The binder in this study covered a mostly beta-strand surface of its target, an immunoglobulin V-set domain-containing protein from an amniote. Aromatic and other nonpolar side chains shared that surface with polar ones, and the adjoining loops carried several charges. The binder was a nanobody (VHH) of 125 residues. All structures and effects on binding described here were computed, and none was measured.

Target sequence: MYELVCFPTLGLYTVNAVYGDTITMPCRLEVPDGLMFGKWKYEMPNGSPVFIAFRSSTKKNVQYDDVPEYKDRLSLSENYTLSIKNARISDEKRFVCMLVTEDDVFEEPTIVKVFSK

Starting nanobody sequence: QVQLVESGGGSVQAGGSLRLSCAASGNTQILHAMGWFRQGPGKEREGVASIQLDSGRTYYTDSVKGRFTISQDNAKNTIYLQMNSLKPEDTAMYFCAGRWGPPSDNIPASQYEYWGRGTQVTVSS

Modelled complex:
């Protein structure tokens, strides 16, 4: 049974983007020893997660979930920074980076706000 | 630490059906996808079907489309393979597998991190 790791006290980190620009969200978690992989997800209004990007720490292989809204818009860096091209109002979501080790899951949220012109 | 245990294998005559089950236990929250693979005599292990656990999206190899159905019961951390219209060519050891990332439509074994011990399916003519 894996032990849940307490997350840091939530100071909601917000990324402000202008419509049409690239949204850049660093994963602000300290990279843990023994990292296996990292992911990004967003939360639906009902609380359910939708995963969108994955990167294994042992391979430089990055994969993106088949989520039509984000097709061809995502880039996940080696340091787990997520970029979303061509920002839209529908990108205003609570995004969460996840870093996973053998024993622990670390998560940190980022709120996206999109401003027109 | 994820453990995968297959069940439901056996012998059946051509045209028959079998349903395989794979129960996942341990830290199953780290699994993003699960799938079924098979290895026939003298052949390499090949992908059969996969399912993305959060969305239910499925992929199948061409030779089983329309005959096999992968499904899941998230409350039991279990996936199934319903195999209908079985052919002698379907004879193989069937393996359950799990992975950290999203599945690919070609179901490559090299992307899967966790494996069961397998269950034998034998289809006689």
């Amino acid at each position: 049974m894996y032990e849940l790791v307490c997350f840091p006290t939530l100071g909601l980190y917000t990324v402000n983007a202008v419509y049409g620009d690239t949204i850049t969200m660093p994963c602000r978690l300290e990279v843990p020893d023994g990292l296996m992989f990292g992911k990004w997800k967003y939360e639906m209004p009902n609380g359910s997660p939708v995963f969108i990007a994955f990167r294994s720490s042992t391979k430089k292989n990055v994969q993106y979930d088949d989520v039509p809204e984000y097709k061809d818009r995502l880039s996940l860096s080696e340091n787990y920074t997520l970029s979303i091209k061509n920002a839209r109002i529908s990108d205003e979501k609570r995004f969460v980076c996840m870093l996973v080790t053998e024993d622990d899951v670390f998560e940190e949220p980022t709120i996206v706000k999109v401003f027109s012109k | 630490q994820v453990q995968l245990v297959e069940s439901g294998g056996g012998s059946v005559q051509a045209g028959g059906s079998l349903r395989l089950s794979c129960a996942a236990s341990g830290n199953t929250q780290i699994l993003h996808a699960m799938g079924w693979f098979r290895q026939g005599p003298g052949k390499e292990r090949e992908g059969v079907a996969s399912i993305q656990l959060d969305s239910g999206r499925t992929y199948y190899t061409d030779s089983v489309k329309g005959r096999f159905t992968i499904s899941q019961d998230n409350a039991k951390n279990t996936i199934y393979l319903q195999m209908n219209s079985l052919k002698p060519e379907d004879t193989a050891m069937y393996f359950c597998a799990g992975r950290w990332g999203p599945p690919s439509d070609n179901i490559p074994a090299s992307q899967y991190e966790y494996w069961g011990r397998g269950t034998q399916v034998t289809v006689s003519s």

Residues are numbered sequentially along each chain, without an antibody numbering scheme. At the outset, the nanobody's CDR3 laid Trp100 against target Met36, Phe37 and Phe54, and Pro102 against target Phe54, Gln63 and Asp65. Its His32 in CDR1, Arg57 in CDR2 and Arg99 in CDR3 made polar contacts. Each mutant was built from, and compared with, the best design so far, called the reference.

The first mutant changed asparagine 27 to lysine and isoleucine 30 to proline, both in CDR1, and was predicted to reduce affinity. Asn27 had grazed target Glu102, while Ile30 had brushed target Met36, Phe37, Lys39 and Val100. The mutant could not be placed reliably on the target. Proline restricts the backbone and may have distorted the loop, but the two swaps were not separated.

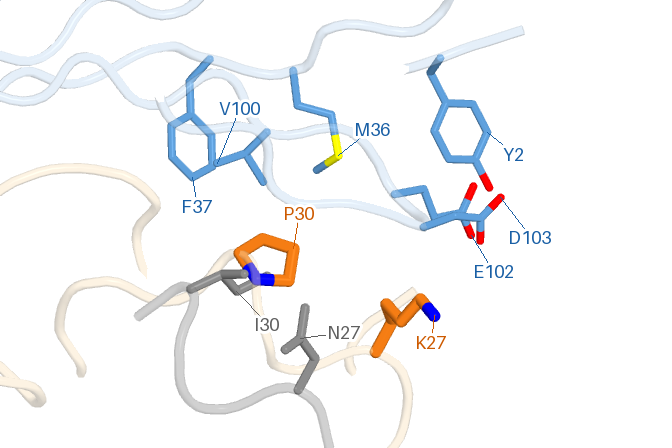
Asparagine 27 to lysine and isoleucine 30 to proline near target Met36, Phe37, Val100 and Glu102, with old side chains gray, new ones orange and target residues blue. These views use one predicted model apiece and draw its polar contacts as dashes; some don't hold up in repeat predictions, and the text doesn't count them.

With arginine 57 changed to leucine in CDR2, the nanobody was predicted to bind better. Arg57 had rested against target Asp66 and formed a salt bridge with it, whereas Leu57 made no lasting contact, so the contacts did not explain the gain. An exposed salt bridge can be worth little when water solvates both charges well. Leu57 was carried forward in the new reference.

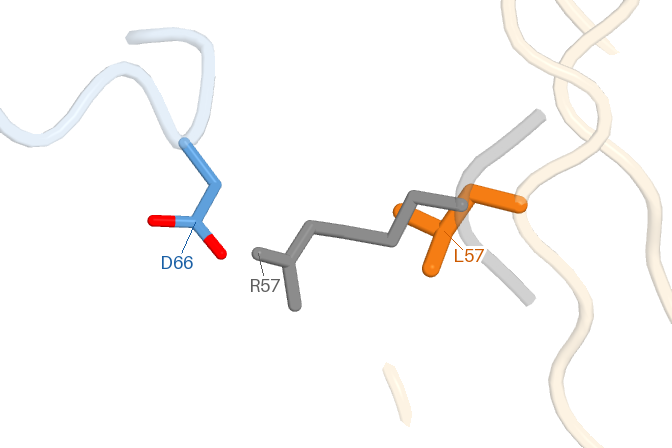
Arginine 57 to leucine, shown with target Asp66.

Changing histidine 32 to phenylalanine was expected to leave the nanobody far less able to bind. His32 had leaned on target Phe51 and hydrogen-bonded to target Asp65. Phenylalanine offers a ring without the nitrogens needed for that bond, and in this setting the loss may have mattered, since no dependable binding arrangement emerged.

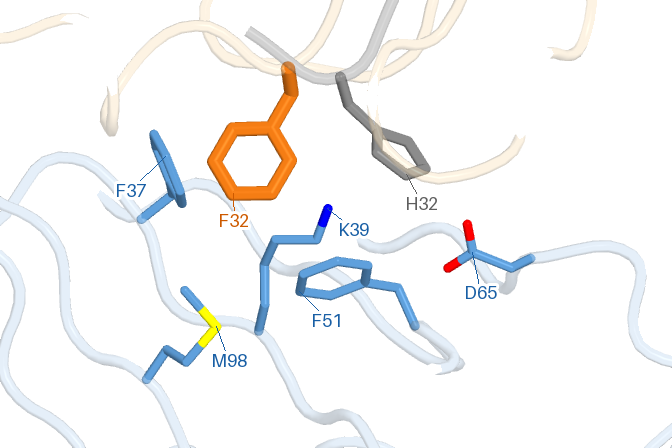
Histidine 32 to phenylalanine among target Lys39, Phe51 and Asp65.

A mutant combining arginine 99 to lysine with glycine 101 to lysine probably bound far worse, according to the prediction. Arg99 had hydrogen-bonded to target Gln63, and Gly101 had just reached target Phe54. The mutant's position on the target was uncertain. A long, charged side chain in place of glycine could have crowded the aromatic surface, though either swap might have been responsible.

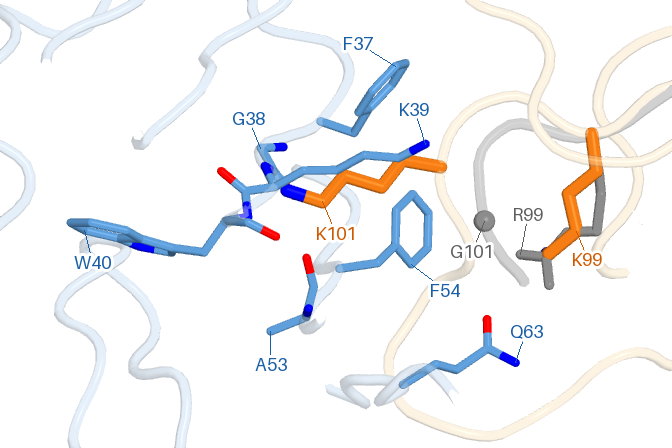
Arginine 99 to lysine and glycine 101 to lysine, laid onto the earlier design's pose near target Lys39, Phe54 and Gln63.

Isoleucine 30 to phenylalanine was computed to lower affinity sharply. In the reference, Ile30 lightly touched target Met36, Phe37 and Val100. A larger nonpolar side chain would seem to suit such neighbors, yet the mutant had no trustworthy placement, and the old contacts did not reveal why.

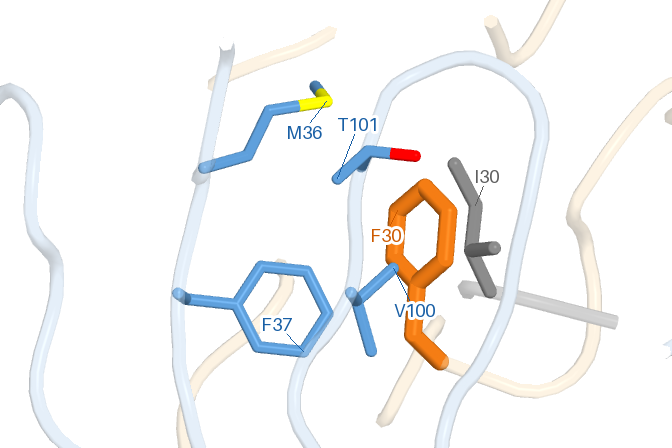
Isoleucine 30 to phenylalanine beside target Met36, Phe37 and Val100.

Next to the reference, the proline 102 to alanine mutant was predicted to bind far worse. Pro102 had nestled against target Phe54, Gln63 and Asp65, and with alanine the complex was no longer well defined. The swap probably removed both contact surface and a backbone constraint that shaped CDR3.

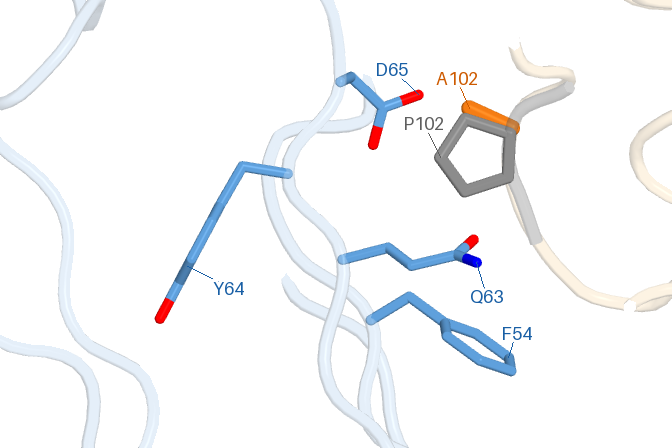
Proline 102 to alanine, with target Phe54, Gln63 and Asp65.

Proline 102 to asparagine was expected to leave the nanobody much less able to bind. In principle, an amide could hydrogen-bond to target Gln63 or Asp65, but no convincing complex was found. With a small nonpolar replacement and a polar one both faring badly, the proline ring itself seemed to be what this position needed.

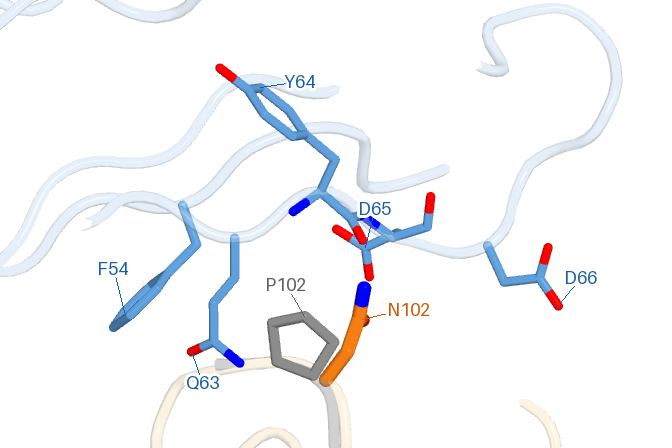
Proline 102 to asparagine, laid onto the earlier design's pose by target Phe54, Gln63 and Asp65.

Histidine 32 to aspartate, together with tryptophan 100 to tyrosine, probably bound far worse in the modelling. The first swap put a negative charge where His32 had bonded to target Asp65, inviting repulsion. The second shrank the ring that had covered target Met36, Phe37 and Phe54. Either could explain why the mutant found no clear footing on the target.

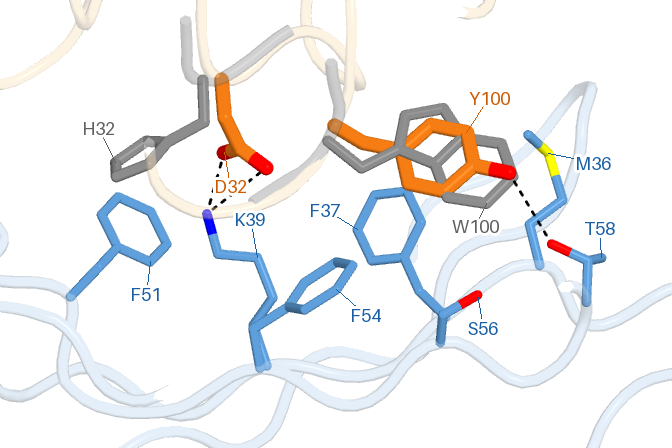
Histidine 32 to aspartate and tryptophan 100 to tyrosine amid target Met36, Phe37, Lys39, Phe51 and Phe54.

The pairing of asparagine 27 to threonine in CDR1 with aspartate 54 to serine in CDR2 was predicted to reduce affinity. Thr27 lost the faint contact that Asn27 had with target Glu102, while the nanobody's Ser54 skimmed target Phe51 just as the aspartate had. Its His32 even gained a hydrogen bond to target Lys39. These small shifts did not account for the decline.

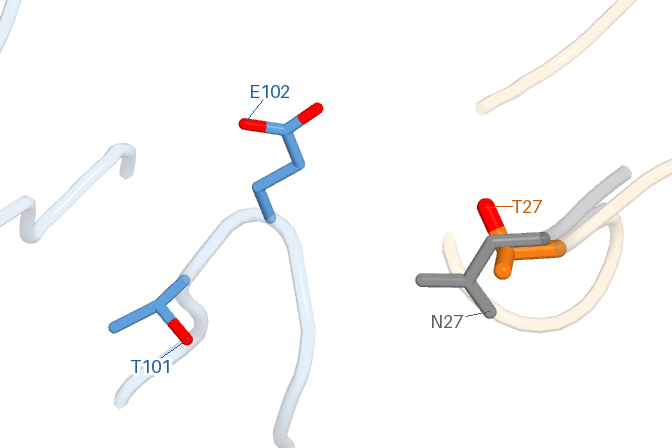
Asparagine 27 to threonine near target Thr101 and Glu102.

The tryptophan 100 to isoleucine mutant was computed to bind far worse than the reference. Trp100 had spread across target Met36, Phe37 and Phe54 and made a backbone hydrogen bond to target Lys39. With isoleucine, the nanobody's placement became unreliable. This single swap suggested that being hydrophobic was not enough, and that the site needed the broad, flat indole ring.

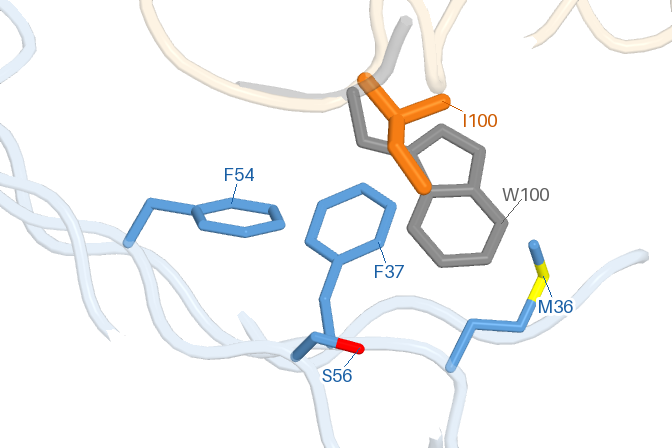
Tryptophan 100 to isoleucine, with target Met36, Phe37 and Phe54.

Changing arginine 99 to serine and glycine 101 to tryptophan was expected to leave the nanobody far less able to bind. Serine was probably too short to copy the arginine's bond to target Gln63, and tryptophan added great bulk where glycine had sat close to target Phe54. No reliable complex resulted. Both mutants that replaced Gly101 had fared badly, but both had also altered position 99.

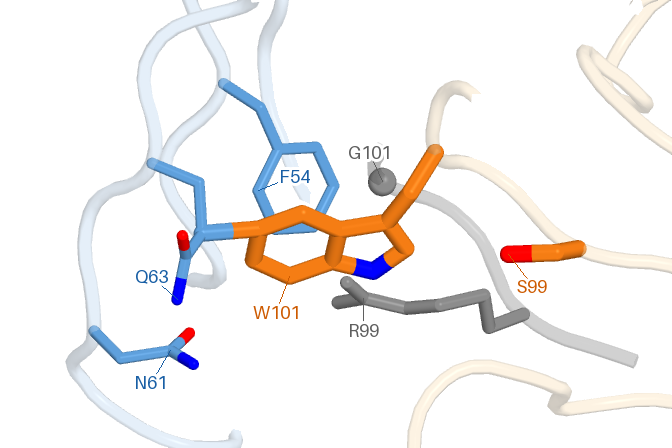
Arginine 99 to serine and glycine 101 to tryptophan near target Phe54, Asn61 and Gln63.

Arginine 99 to alanine, combined with proline 102 to arginine, probably bound far worse by the same computation. The swaps removed the side chain that bonded to target Gln63 and the ring that lay on target Phe54, and the binding arrangement became uncertain. Given the earlier swaps at position 102, losing the proline could have been sufficient.

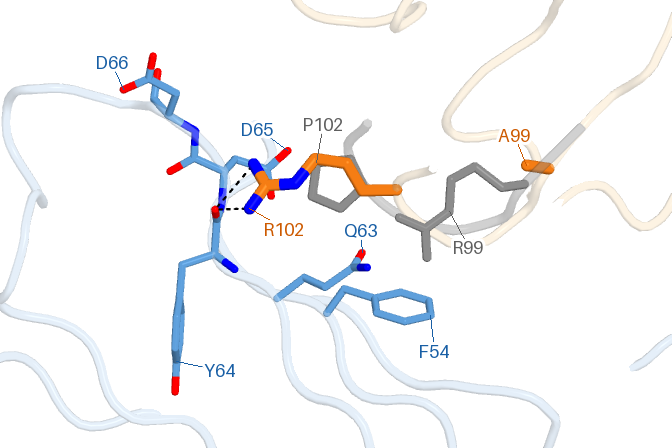
Arginine 99 to alanine and proline 102 to arginine beside target Phe54, Gln63 and Asp65.

Arginine 99 to threonine was predicted to enhance affinity. The hydrogen bond from Arg99 to target Gln63 disappeared and Thr99 made no persistent target contact, but the nanobody's Gln111 now settled against Gln63. The shorter side chain may have made room for it. Arginine was evidently dispensable, which cast suspicion on the partner swaps in the earlier double mutants at this position. Thr99 joined Leu57 in the reference.

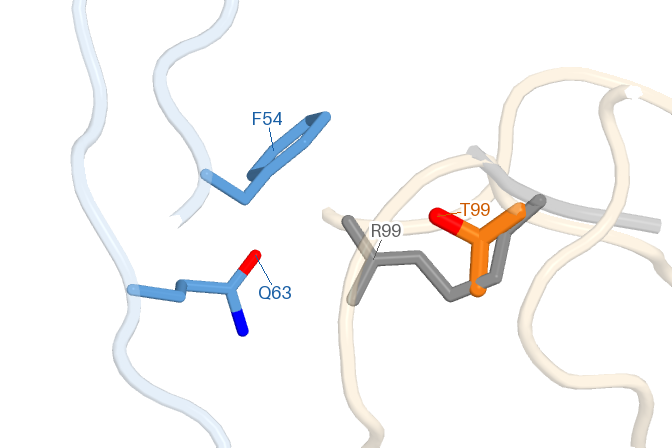
Arginine 99 to threonine, shown with target Phe54 and Gln63.

Histidine 32 to phenylalanine, now made alongside Thr99, was predicted to bind far worse than the reference. His32 had still been touching target Phe51 and bonding to target Asp65, and its replacement again left the complex poorly defined. The change in CDR3 had not made this swap tolerable.

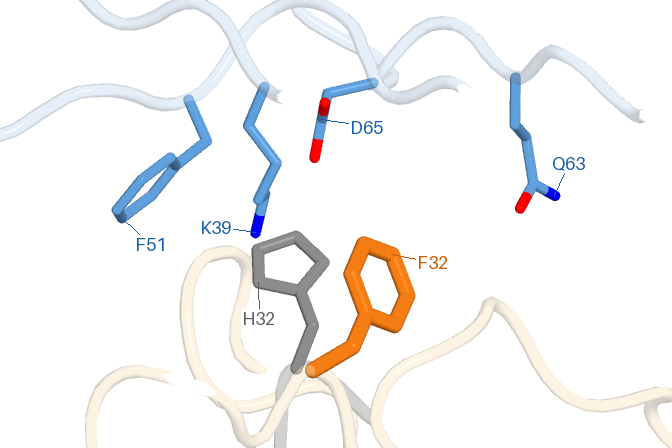
Histidine 32 to phenylalanine near target Lys39, Phe51, Gln63 and Asp65.

Making isoleucine 30 to phenylalanine and histidine 32 to phenylalanine together was expected to leave the nanobody better able to bind. Where Ile30 had made only glancing contacts, Phe30 pressed against target Phe37, Val100 and Val105. Phe32 kept the contact with target Phe51 but gave up the bond to target Asp65. Elsewhere, target Lys59 lost a backbone hydrogen bond with the nanobody's Ser110 and a salt bridge with its Glu113, which now simply lay against the lysine.

Each swap had been very harmful alone, so the two rings may have seated CDR1 cooperatively, with added nonpolar contact outweighing the lost polar bonds. Phe30 had never been tried singly with Thr99, however, so that background may also have helped. Both phenylalanines entered the reference.

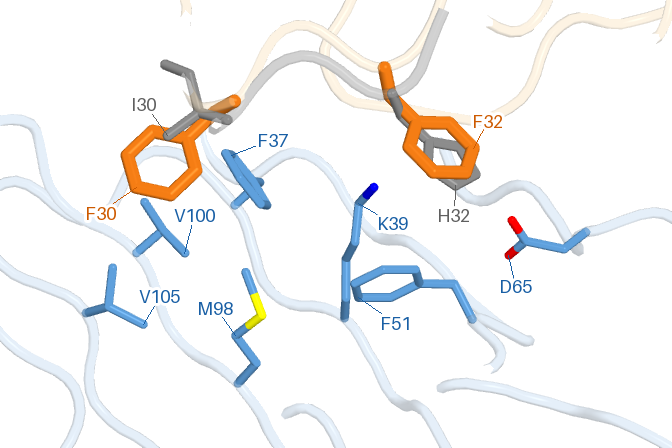
Isoleucine 30 to phenylalanine and histidine 32 to phenylalanine among target Phe37, Phe51, Val100 and Val105.

Relative to this reference, tyrosine 112 to phenylalanine in CDR3 probably bound about the same in the prediction. Both rings only grazed target Lys59, although the nanobody's neighboring Gln111 lost a hydrogen bond to target Gln63. The tyrosine hydroxyl appeared to contribute little, and the swap was not kept.

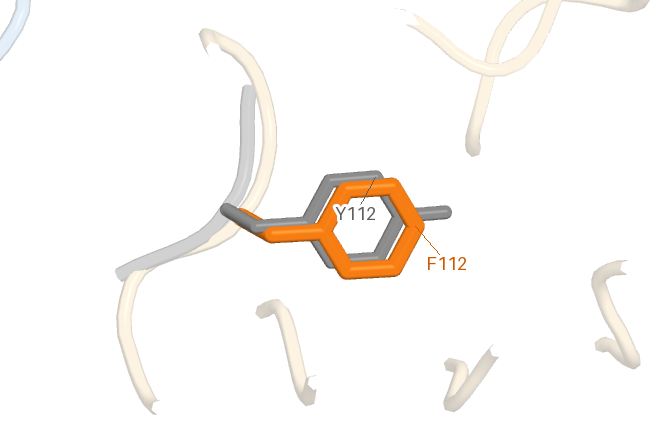
Tyrosine 112 to phenylalanine, with no target residue close enough to be drawn.

Tyrosine 112 to aspartate was computed to reduce affinity greatly. A negative charge might have attracted target Lys59, yet the mutant could not be positioned with any certainty. Since phenylalanine had been tolerated and the tyrosine scarcely met the target, the ring may have served to support the nanobody's own CDR3.

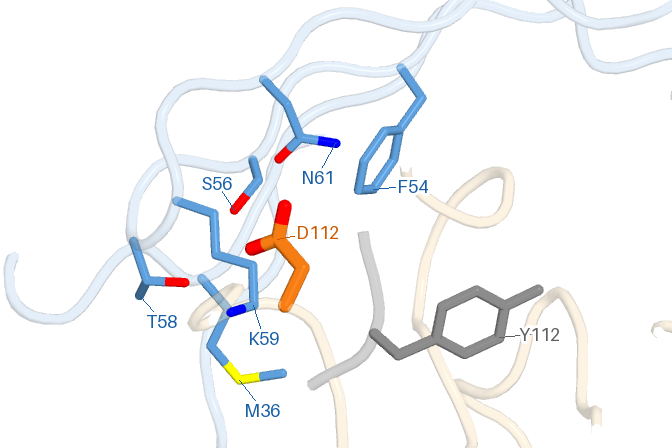
Tyrosine 112 to aspartate, laid onto the earlier design's pose near target Phe54, Thr58, Lys59 and Asn61.

The phenylalanine 30 to tryptophan mutant was predicted to bind about as well as the reference. Trp30 rested on the same target residues, Phe37, Val100 and Val105. The patch apparently had room for a larger ring but offered no reward for it, so Phe30 stayed.

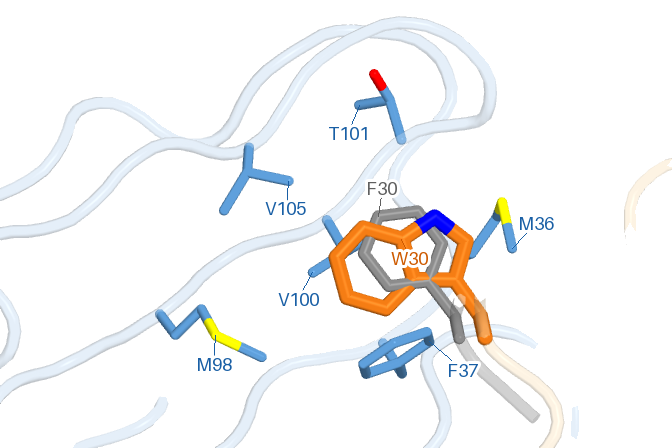
Phenylalanine 30 to tryptophan beside target Phe37, Val100 and Val105.

The best design overall therefore carried Phe30, Phe32, Leu57 and Thr99. It was predicted to bind far better than the starting nanobody, and its interface was modelled with confidence.

Final nanobody sequence: QVQLVESGGGSVQAGGSLRLSCAASGNTQFLFAMGWFRQGPGKEREGVASIQLDSGLTYYTDSVKGRFTISQDNAKNTIYLQMNSLKPEDTAMYFCAGTWGPPSDNIPASQYEYWGRGTQVTVSS

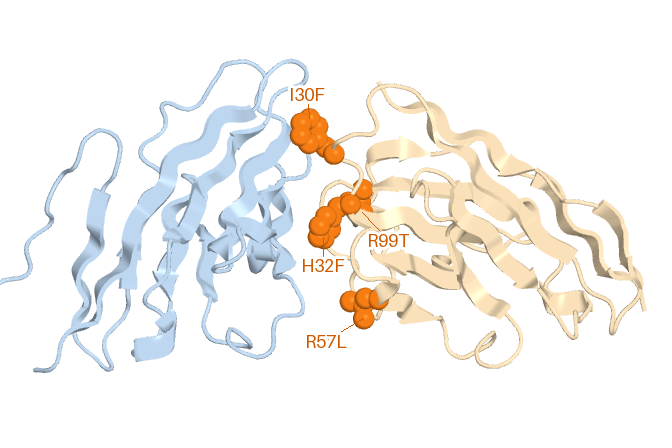
The whole final complex, with the target pale blue, the nanobody pale orange and the side chains that differ from the start as orange spheres.

For this target, the predictions favored broad nonpolar contact from well-supported loops. In CDR3, they favored tryptophan at 100 to cover target Met36, Phe37 and Phe54, with a backbone bond to target Lys39. They also favored proline at 102, which lay against target Phe54, Gln63 and Asp65 and made a backbone bond to Gln63. In CDR1, they favored phenylalanine or tryptophan at 30 over target Phe37, Val100 and Val105, paired with phenylalanine at 32 on target Phe51. The nanobody's Gln111 and Glu113 completed the interface at target Gln63 and Lys59, respectively.

Leucine at 57 and threonine at 99 were preferred to the original arginines, even at the cost of polar contacts. The predictions argued against replacing the nanobody's Trp100 or Pro102, trading its aromatic ring at 112 for aspartate, or introducing either CDR1 phenylalanine without the other. Large side chains at its position 101 and changes at 27 also looked risky, though these were only tested in combination with other swaps.